Q: The target is cytochrome c from Sinorhizobium, and the binder is a nanobody, with each chain numbered straight through from its first residue.

Target sequence: MRATWIIPVAALVLLLDSSDGSAGQSGKSVDEPSKYVPSVGEIMTKIDLSRSKLWYSVKLRNWPLAGYQLEQVKTGFNDVSRHHPDKFNFDFANAQKIANSIEEAIVARSDEQFQQSFALMTTECNDCHRAVGKPFLHVGAPKIPSPYSDKMLEPGAFR
Starting nanobody: QVQLQESGGGLVQAGGSLRLSCAASGSISSDDINGWYRQAPGKQRELVAVILGSSTYYADSVKGRFTISRDNAKNTVYLQMDSLRPEDTAVYYCNAIILTPSGETYWGQGTQVTVSS

Backbone model:
Amino acid sequence: MRATWIIPVAALVLLLDSSDGSAGQSGKSVDEPSKYVPSVGEIMTKIDLSRSKLWYSVKLRNWPLAGYQLEQVKTGFNDVSRHHPDKFNFDFANAQKIANSIEEAIVARSDEQFQQSFALMTTECNDCHRAVGKPFLHVGAPKIPSPYSDKMLEPGAFR
Amino acid sequence: QVQLQESGGGLVQAGGSLRLSCAASGSISSDDINGWYRQAPGKQRELVAVILGSSTYYADSVKGRFTISRDNAKNTVYLQMDSLRPEDTAVYYCNAIILTPSGETYWGQGTQVTVSS
């Protein structure tokens, strides 16, 4: 569909564009809000932070926090697929299958299922990075706890 | 209920190869998680490899030398171990995790792998 040009009013300049009879709207340069679409890198940063907190939540047996962080990881996968559908093959369907296995591990409080499913997700992350030509983006098991003030201590440690 | 039986362990020279098998007595599916662990004397059991569908994981210490695979028709999971080193000496265990809310995990009895220098 061809967009309606308002440029003849603005682009032909001495016209009505900038200040003429439009009530409240003068095109998209002033009154239209910018649509923010996060970059893949921004989404991946949020995913990696949530993935790290998920790991430590399970290590500290804070299962409610683990569940919350897993949902943030799953949301991040959906955001990449929704906003950047041209950037990846469909490995996100497989990543979501693995994320569901992690969810089951959290519900069952199963250390073995969590360990194995988290390991599979780590491989999936690195396989996707390699497939998109960025093998230098390598993730592993988290080694450094969160530097932020949120506490991932065992339930009841805050007394 | 699933029962798992490992086989294929033994004594091998450094640089050699072994293929471990983990045969399941009940149905396992490509949607179940299968893993290999190992435990060396005086060490904690460590995860070696995992398979779920087409997705695989390998511990850094074995990556590029070990390959996990599954034959659904034979109800069997394999661990191909190449370029073996003395530090690979351990009892190797397979497991199967049936993907249900209960998170049921089944273990084999273990098979000894000894790598001599």

Every structure and every binding outcome discussed here is computed, not measured, and any of them may be mistaken.

Trial 1 is S30→D. S30 sits in CDR1 and has no steady contact with the target. Is the variant predicted to bind better or worse than the reference, which for now is the starting design?

A: Neither; it is predicted to bind about the same. D30 only grazes the target's K97. The charges are opposite, but so slight a contact probably adds little, especially as the binder's D31 already forms a salt bridge with K97. The reference stays as it was.

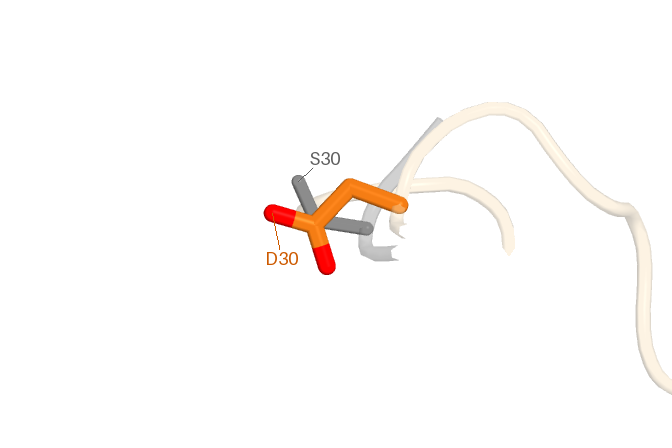
Close-up of S30→D, old side chain gray and new one orange; target residues would be blue, but none is close enough to be drawn. Here and below, any dashes link polar atoms that lie close in one sampled model; the text counts only contacts that most of the models share.

Q: Trial 2 is G35→D, also in CDR1. G35 has no side chain and just touches the target's Q116. If this were the only difference from the reference, would predicted binding remain the same?

A: No, it would decrease, and by a large margin. The model no longer finds a docking it trusts, so there are no new contacts to read. A likely reason is that D35 puts both bulk and a negative charge where the reference has neither. The starting design remains the reference.

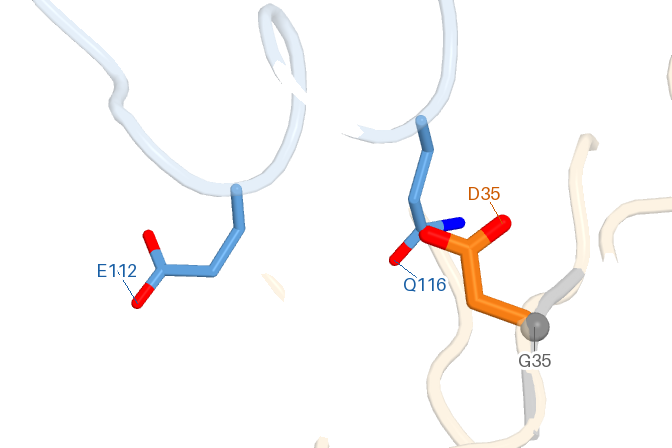
Close-up of G35→D laid onto the earlier design's pose, with target residues E112 and Q116.

Q: Trial 3 joins two CDR2 changes, L52→F/S55→A. L52 packs against the target's L120, and S55 hydrogen-bonds to its N94. Give a predicted verdict: tighter, looser or the same?

A: Looser, by prediction. F52 spreads over more of the target, reaching K97, I98, S101 and L120. A55 has lost the hydrogen bond to N94 and makes only light contact with I98 and L120. Losing that polar contact may outweigh the wider packing, but the changes came together, so neither can be blamed alone. The reference is unchanged.

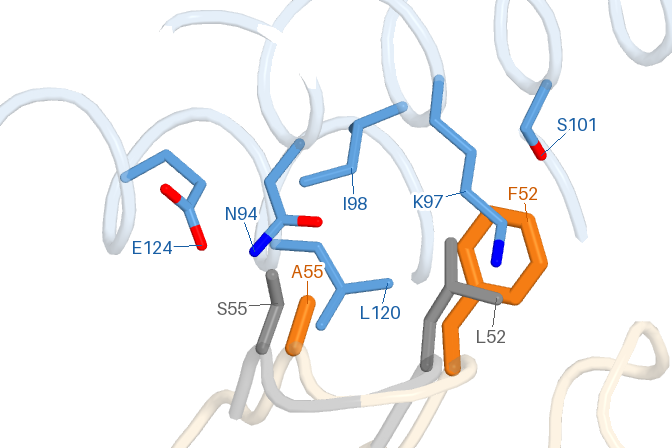
Close-up of L52→F/S55→A, with target residues N94, K97, I98, S101, L120 and E124.

Q: Trial 4 is S30→T/G35→Q, both in CDR1. S30 has no steady target contact, and G35 lightly touches Q116. True or false: this pair would boost the binder's predicted affinity for the target?

A: False; predicted affinity goes down, and far down. Neither T30 nor Q35 can be given reliable contacts, because the predicted complex is no longer settled. Q35, like D35 before it, adds a sizeable side chain where there was none, which may be the trouble, though this trial doesn't separate it from T30. The reference carries on without either change.

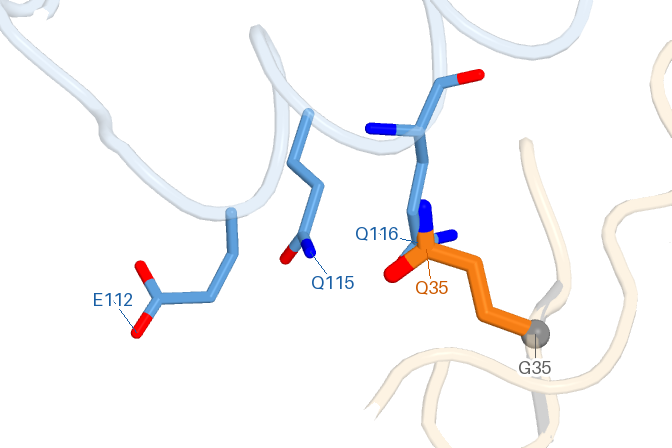
Close-up of the G35→Q change laid onto the earlier design's pose, with target residues E112, Q115 and Q116.

Q: Trial 5 is N95→Q in CDR3. N95 hydrogen-bonds to the target's Q116. Is this predicted to be a worse binder after the change than the reference is?

A: Yes, it is predicted to bind much worse. Q95 keeps the same kind of polar group on a slightly longer side chain, yet the model loses its confident placement of the nanobody. Length is the plain difference, so this position may be sensitive to size as well as polarity. N95 stays in the reference.

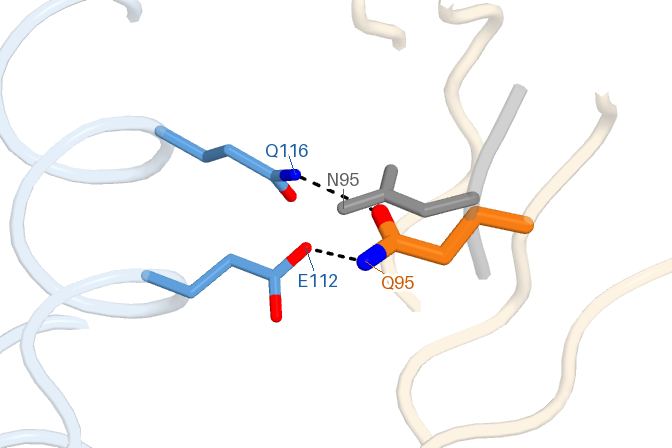
Close-up of N95→Q, with target residues E112 and Q116.

Q: Trial 6 is Y57→V in CDR2. Y57 packs against A119 and L120 of the target. Is the variant predicted to bind better or worse than the reference?

A: Worse than the reference, and far worse, by prediction. No dependable arrangement of the two proteins comes out, so V57 has no contacts to report. Valine is still greasy but much smaller and not aromatic, so it probably can't cover the surface that Y57 does. The reference keeps its tyrosine.

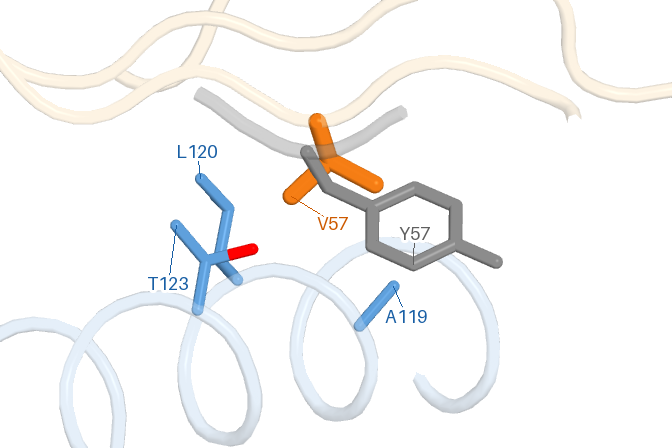
Close-up of Y57→V, with target residues A119, L120 and T123.

Q: Trial 7 is D31→S/V50→D. In CDR1, D31 forms a salt bridge with K97; in CDR2, V50 packs on Q116 and L120. If these were the only differences from the reference, would predicted binding remain the same?

A: No, it would decrease, again by a large margin. The predicted interface can't be trusted, so neither S31 nor D50 has a contact worth naming. One change removes a charge that pairs with K97, and the other puts a charge where a greasy side chain met L120. Either could hurt, and the trial can't divide the blame. The reference holds.

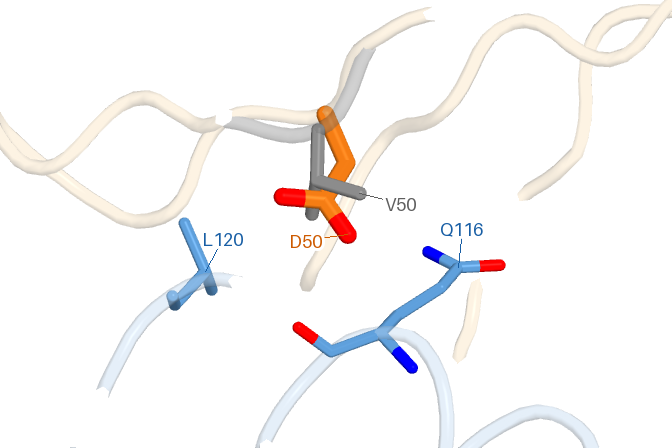
Close-up of the V50→D change laid onto the earlier design's pose, with target residues Q116 and L120.

Q: Trial 8 is S102→G/T105→D, both in CDR3. S102 has no steady target contact, and T105 lightly touches S110, in a loop of the target. Give a predicted verdict: tighter, looser or the same?

A: Looser, and by a lot, according to the prediction. The model can't place this variant with confidence. D105 brings a negative charge into a region where the target has E112, so repulsion is a possible cause, but G102 changed at the same time and may share in the loss. Neither change is carried forward.

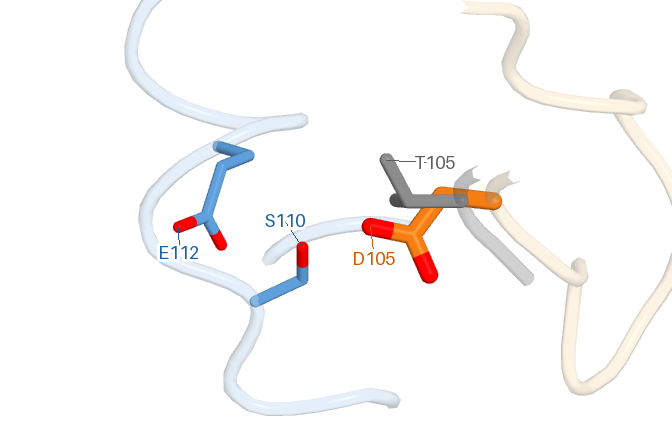
Close-up of the T105→D change, with target residues S110 and E112.

Q: Trial 9 is I33→K/Y57→V. I33, in CDR1, packs on Q116, while Y57, in CDR2, packs on A119 and L120. True or false: the pair would boost predicted affinity for the target?

A: False; predicted affinity goes down sharply. There is no reliable pose from which to read contacts for K33 or V57. Y57→V was already predicted to be very damaging alone, which may account for the result. What K33 contributes can't be told from this trial. The reference is still the starting design.

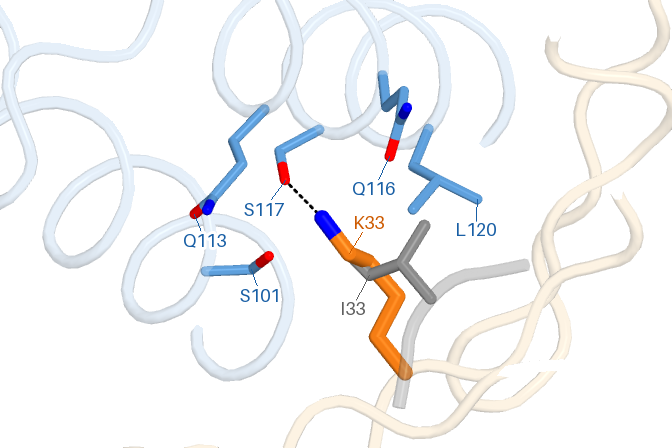
Close-up of the I33→K change, with target residues S101, Q113, Q116, S117 and L120.

Q: Trial 10 is S55→Y in CDR2. S55 hydrogen-bonds to N94. Is this predicted to be a worse binder after the change than the reference is?

A: Yes, it is predicted to bind far worse. The model offers no docking it stands behind, so Y55 has no contacts to describe. Tyrosine can form hydrogen bonds too, but it is much larger than serine, and its bulk may not fit here. S55 stays.

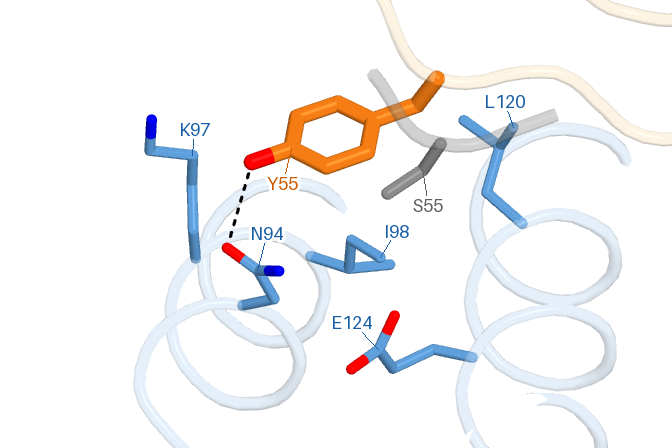
Close-up of S55→Y, with target residues N94, K97, I98, L120 and E124.

Q: Trial 11 is G103→S in CDR3. G103 has no steady contact with the target. Is the variant predicted to bind better or worse than the reference?

A: Better than the reference, by prediction. S103 forms a hydrogen bond with the target's Q113, and nearby T105 now packs on E112. A small polar side chain facing a polar glutamine is a plausible source of the gain. G103→S is carried forward, and the design containing it becomes the reference.

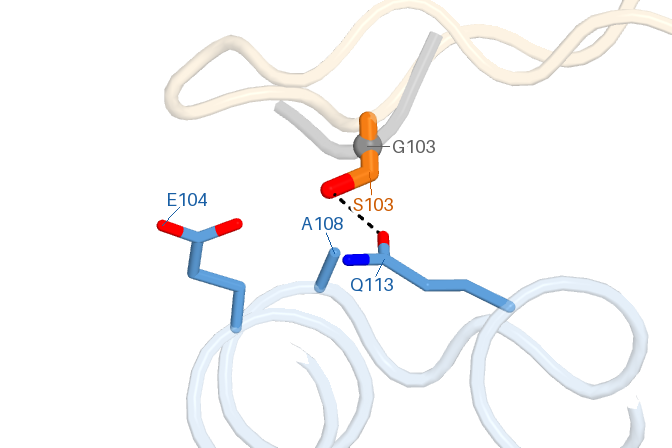
Close-up of G103→S, with target residues E104, A108 and Q113.

Q: Trial 12 returns to S55→Y, now on the reference with S103. S55 still hydrogen-bonds to N94. If this were the only difference from the reference, would predicted binding remain the same?

A: No, it would decrease, and once more by a large margin. The model again has no firm placement for the complex. The same change fails in the prediction with or without S103, which fits the idea that tyrosine is too bulky at this position. The reference keeps S55 and S103.

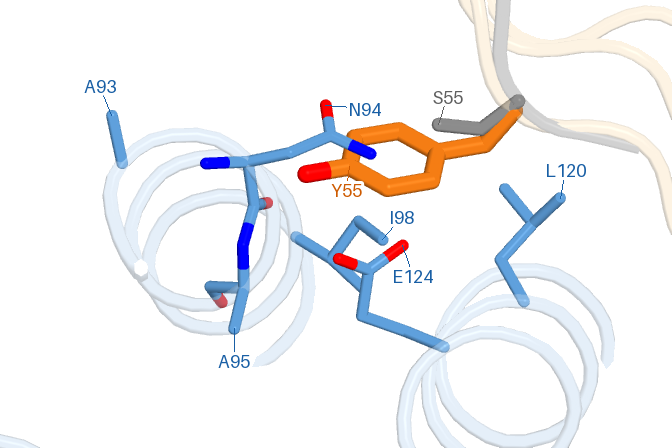
Close-up of S55→Y laid onto the earlier design's pose, with target residues N94, A95, I98, L120 and E124, and A93 beside them.

Q: Trial 13 is S55→V at the same CDR2 position, where serine hydrogen-bonds to N94. Give a predicted verdict: tighter, looser or the same?

A: The same, by prediction. V55 gives up the hydrogen bond but packs on N94, I98, L120, T123 and E124, and L52 gains contact with K97. Against that, Y57 no longer packs on L120, nor T105 on E112. The new greasy contact probably makes up for what is lost. With no predicted gain, the reference keeps S55.

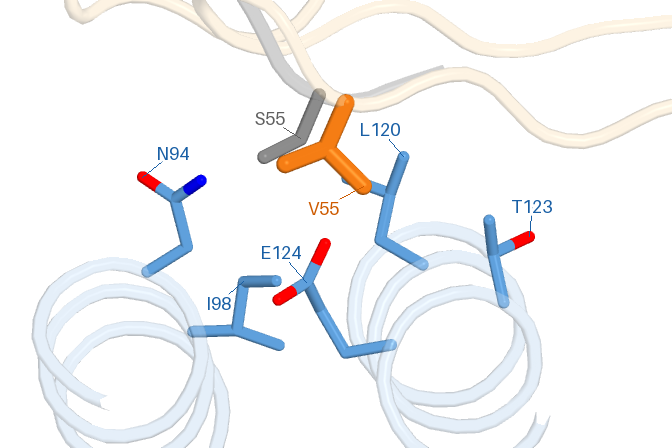
Close-up of S55→V, with target residues N94, I98, L120, T123 and E124.

Q: Trial 14 is N34→Y in CDR1. N34 makes only slight contact with Q116. True or false: the change would boost predicted affinity for the target?

A: False; predicted affinity stays level. Y34 touches Q116 as lightly as N34 did. The tyrosine is larger and aromatic, but with so little contact before or after, it probably has little to act on. The reference doesn't change.

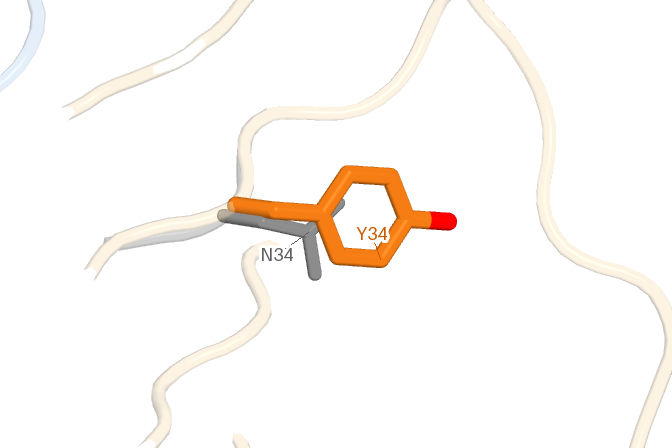
Close-up of N34→Y, where no target residue is close enough to be drawn.

Q: Trial 15 is V50→A/Y57→L, both in CDR2. V50 packs on Q116 and L120, and Y57 on A119 and L120. Is this predicted to be a worse binder after the changes than the reference is?

A: Yes, it is predicted to bind far worse. The modelled complex falls below the level at which contacts mean much. Both new side chains are smaller than the old ones, so the greasy cover over L120 probably shrinks. How much each change costs is unknown. V50 and Y57 both stay.

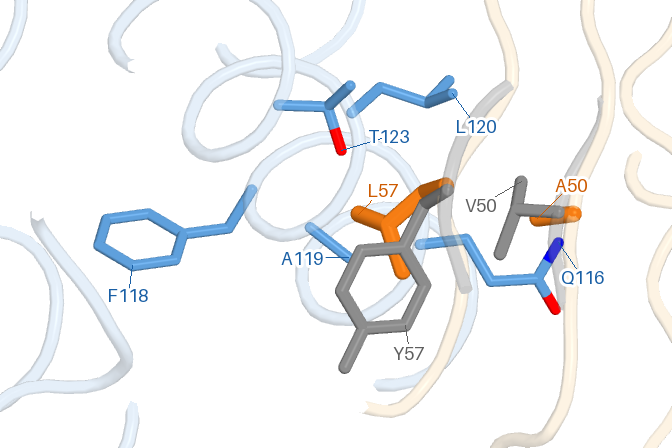
Close-up of V50→A/Y57→L laid onto the earlier design's pose, with target residues Q116, F118, A119, L120 and T123.

Q: Trial 16 is I33→L/T100→G. I33, in CDR1, packs on Q113 and Q116 in the current reference, and T100, in CDR3, has no steady target contact. Is the variant predicted to bind better or worse than the reference?

A: Better than the reference, by prediction. L33 packs on the same two glutamines. The backbone of G100 now hydrogen-bonds to the target's E104, S103 adds a hydrogen bond to S110, and L52 reaches K97, while T105 lets go of E112. The extra polar contacts may explain the gain, but the two changes weren't tried apart. Both are carried forward, joining S103 in the new reference.

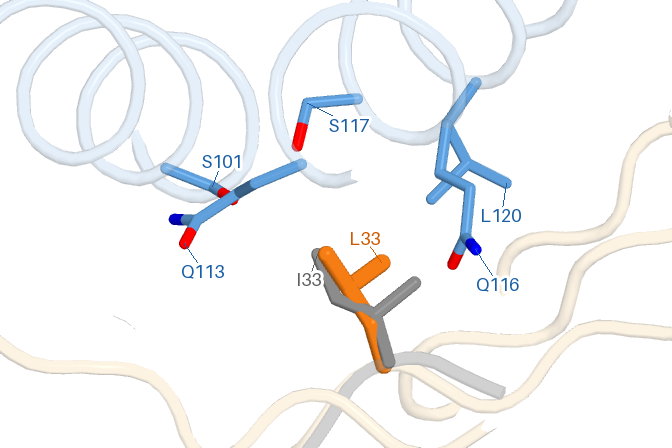
Close-up of the I33→L change, with target residues S101, Q113, Q116, S117 and L120.

Q: Trial 17 is V50→L/I97→F. V50, in CDR2, packs on Q116 and L120; I97, in CDR3, packs on E112 and Q113. If these were the only differences from the reference, would predicted binding remain the same?

A: No, it would decrease, by a large margin. The model gives no trustworthy contacts for L50 or F97. Both replacements are greasy but larger, so crowding is a reasonable suspicion, though which one matters is open. The reference is kept as it was.

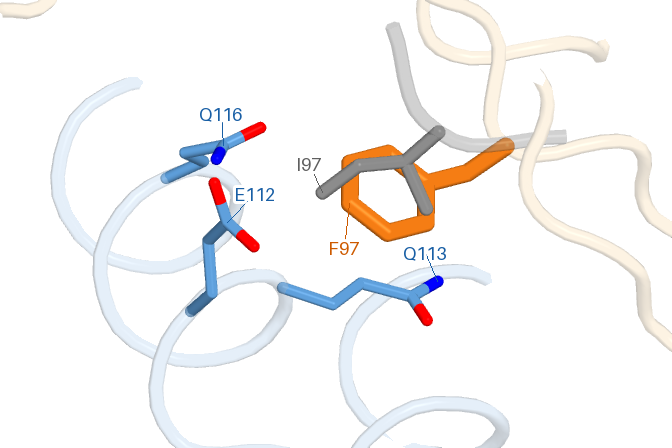
Close-up of the I97→F change, with target residues E112, Q113 and Q116.

Q: Trial 18 is G35→A/L99→Y. G35, in CDR1, lightly touches Q116, and L99, in CDR3, packs on Q113. Give a predicted verdict: tighter, looser or the same?

A: Looser, by prediction. A35 still only brushes Q116, while Y99 packs on S101 and E104 instead of Q113. R45 gains a salt bridge with E112, L52 reaches I98, and Y37 packs on Q116. In exchange, Y37 loses its hydrogen bond to Q115, L33 its contact with Q113, and I97 its contact with E112. The contacts shift in both directions and don't settle why the balance is unfavorable, or which change is responsible. Neither is carried forward.

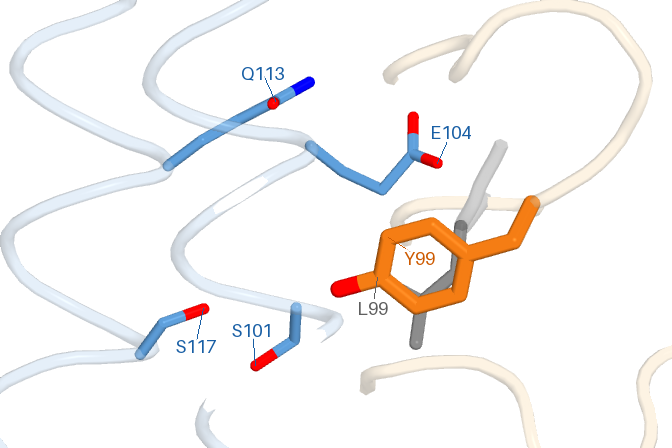
Close-up of the L99→Y change, with target residues S101, E104, Q113 and S117.

Q: Which design stands as the overall best?

A: The one from trial 16, the starting nanobody with I33→L, T100→G and G103→S. It is predicted to bind far better than the start.

Final design: QVQLQESGGGLVQAGGSLRLSCAASGSISSDDLNGWYRQAPGKQRELVAVILGSSTYYADSVKGRFTISRDNAKNTVYLQMDSLRPEDTAVYYCNAIILGPSSETYWGQGTQVTVSS

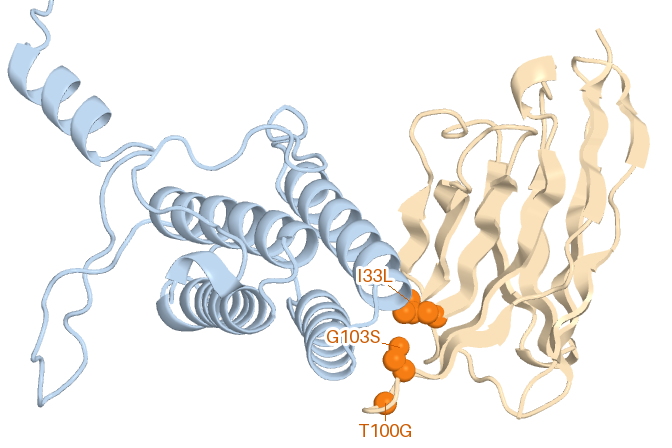
The whole final complex, target pale blue and binder pale orange, with the side chains that differ from the start shown as orange spheres.

Q: What, then, does this target want from a binder?

A: The predictions favor a mostly greasy center with polar contacts around it, set against the helices that carry K97, E112, Q116 and L120.

In CDR2, they favor a tyrosine at 57, over A119 and L120: valine alone was very damaging, and leucine failed alongside another change. V50 also seems worth keeping, since aspartate, alanine and leucine all came out far worse, though always with a partner change. Position 55 tolerates serine, which bonds to N94, or valine, which packs instead; tyrosine failed twice.

In CDR1, D31 suits the positive K97, although its loss was only tested beside V50→D. Leucine at 33 is in the best design, but its own share is unproven. Glycine at 35 looks safest: aspartate alone was very harmful, and glutamine and alanine both appeared in losing pairs. Positions 30 and 34 offer little, as S30→D and N34→Y each left the prediction level.

In CDR3, N95 should stay, since even glutamine was too great a change. Serine at 103 is the clearest single gain, a small polar group that meets Q113 and later S110 too. Glycine at 100 comes with a backbone bond to E104, but it arrived together with L33. I97 and L99 pack on Q113 and are best left alone until their replacements are tested singly.

What to avoid, then, is bulk at 35 and 55, a smaller side chain at 57 and, more tentatively, new negative charge near E112.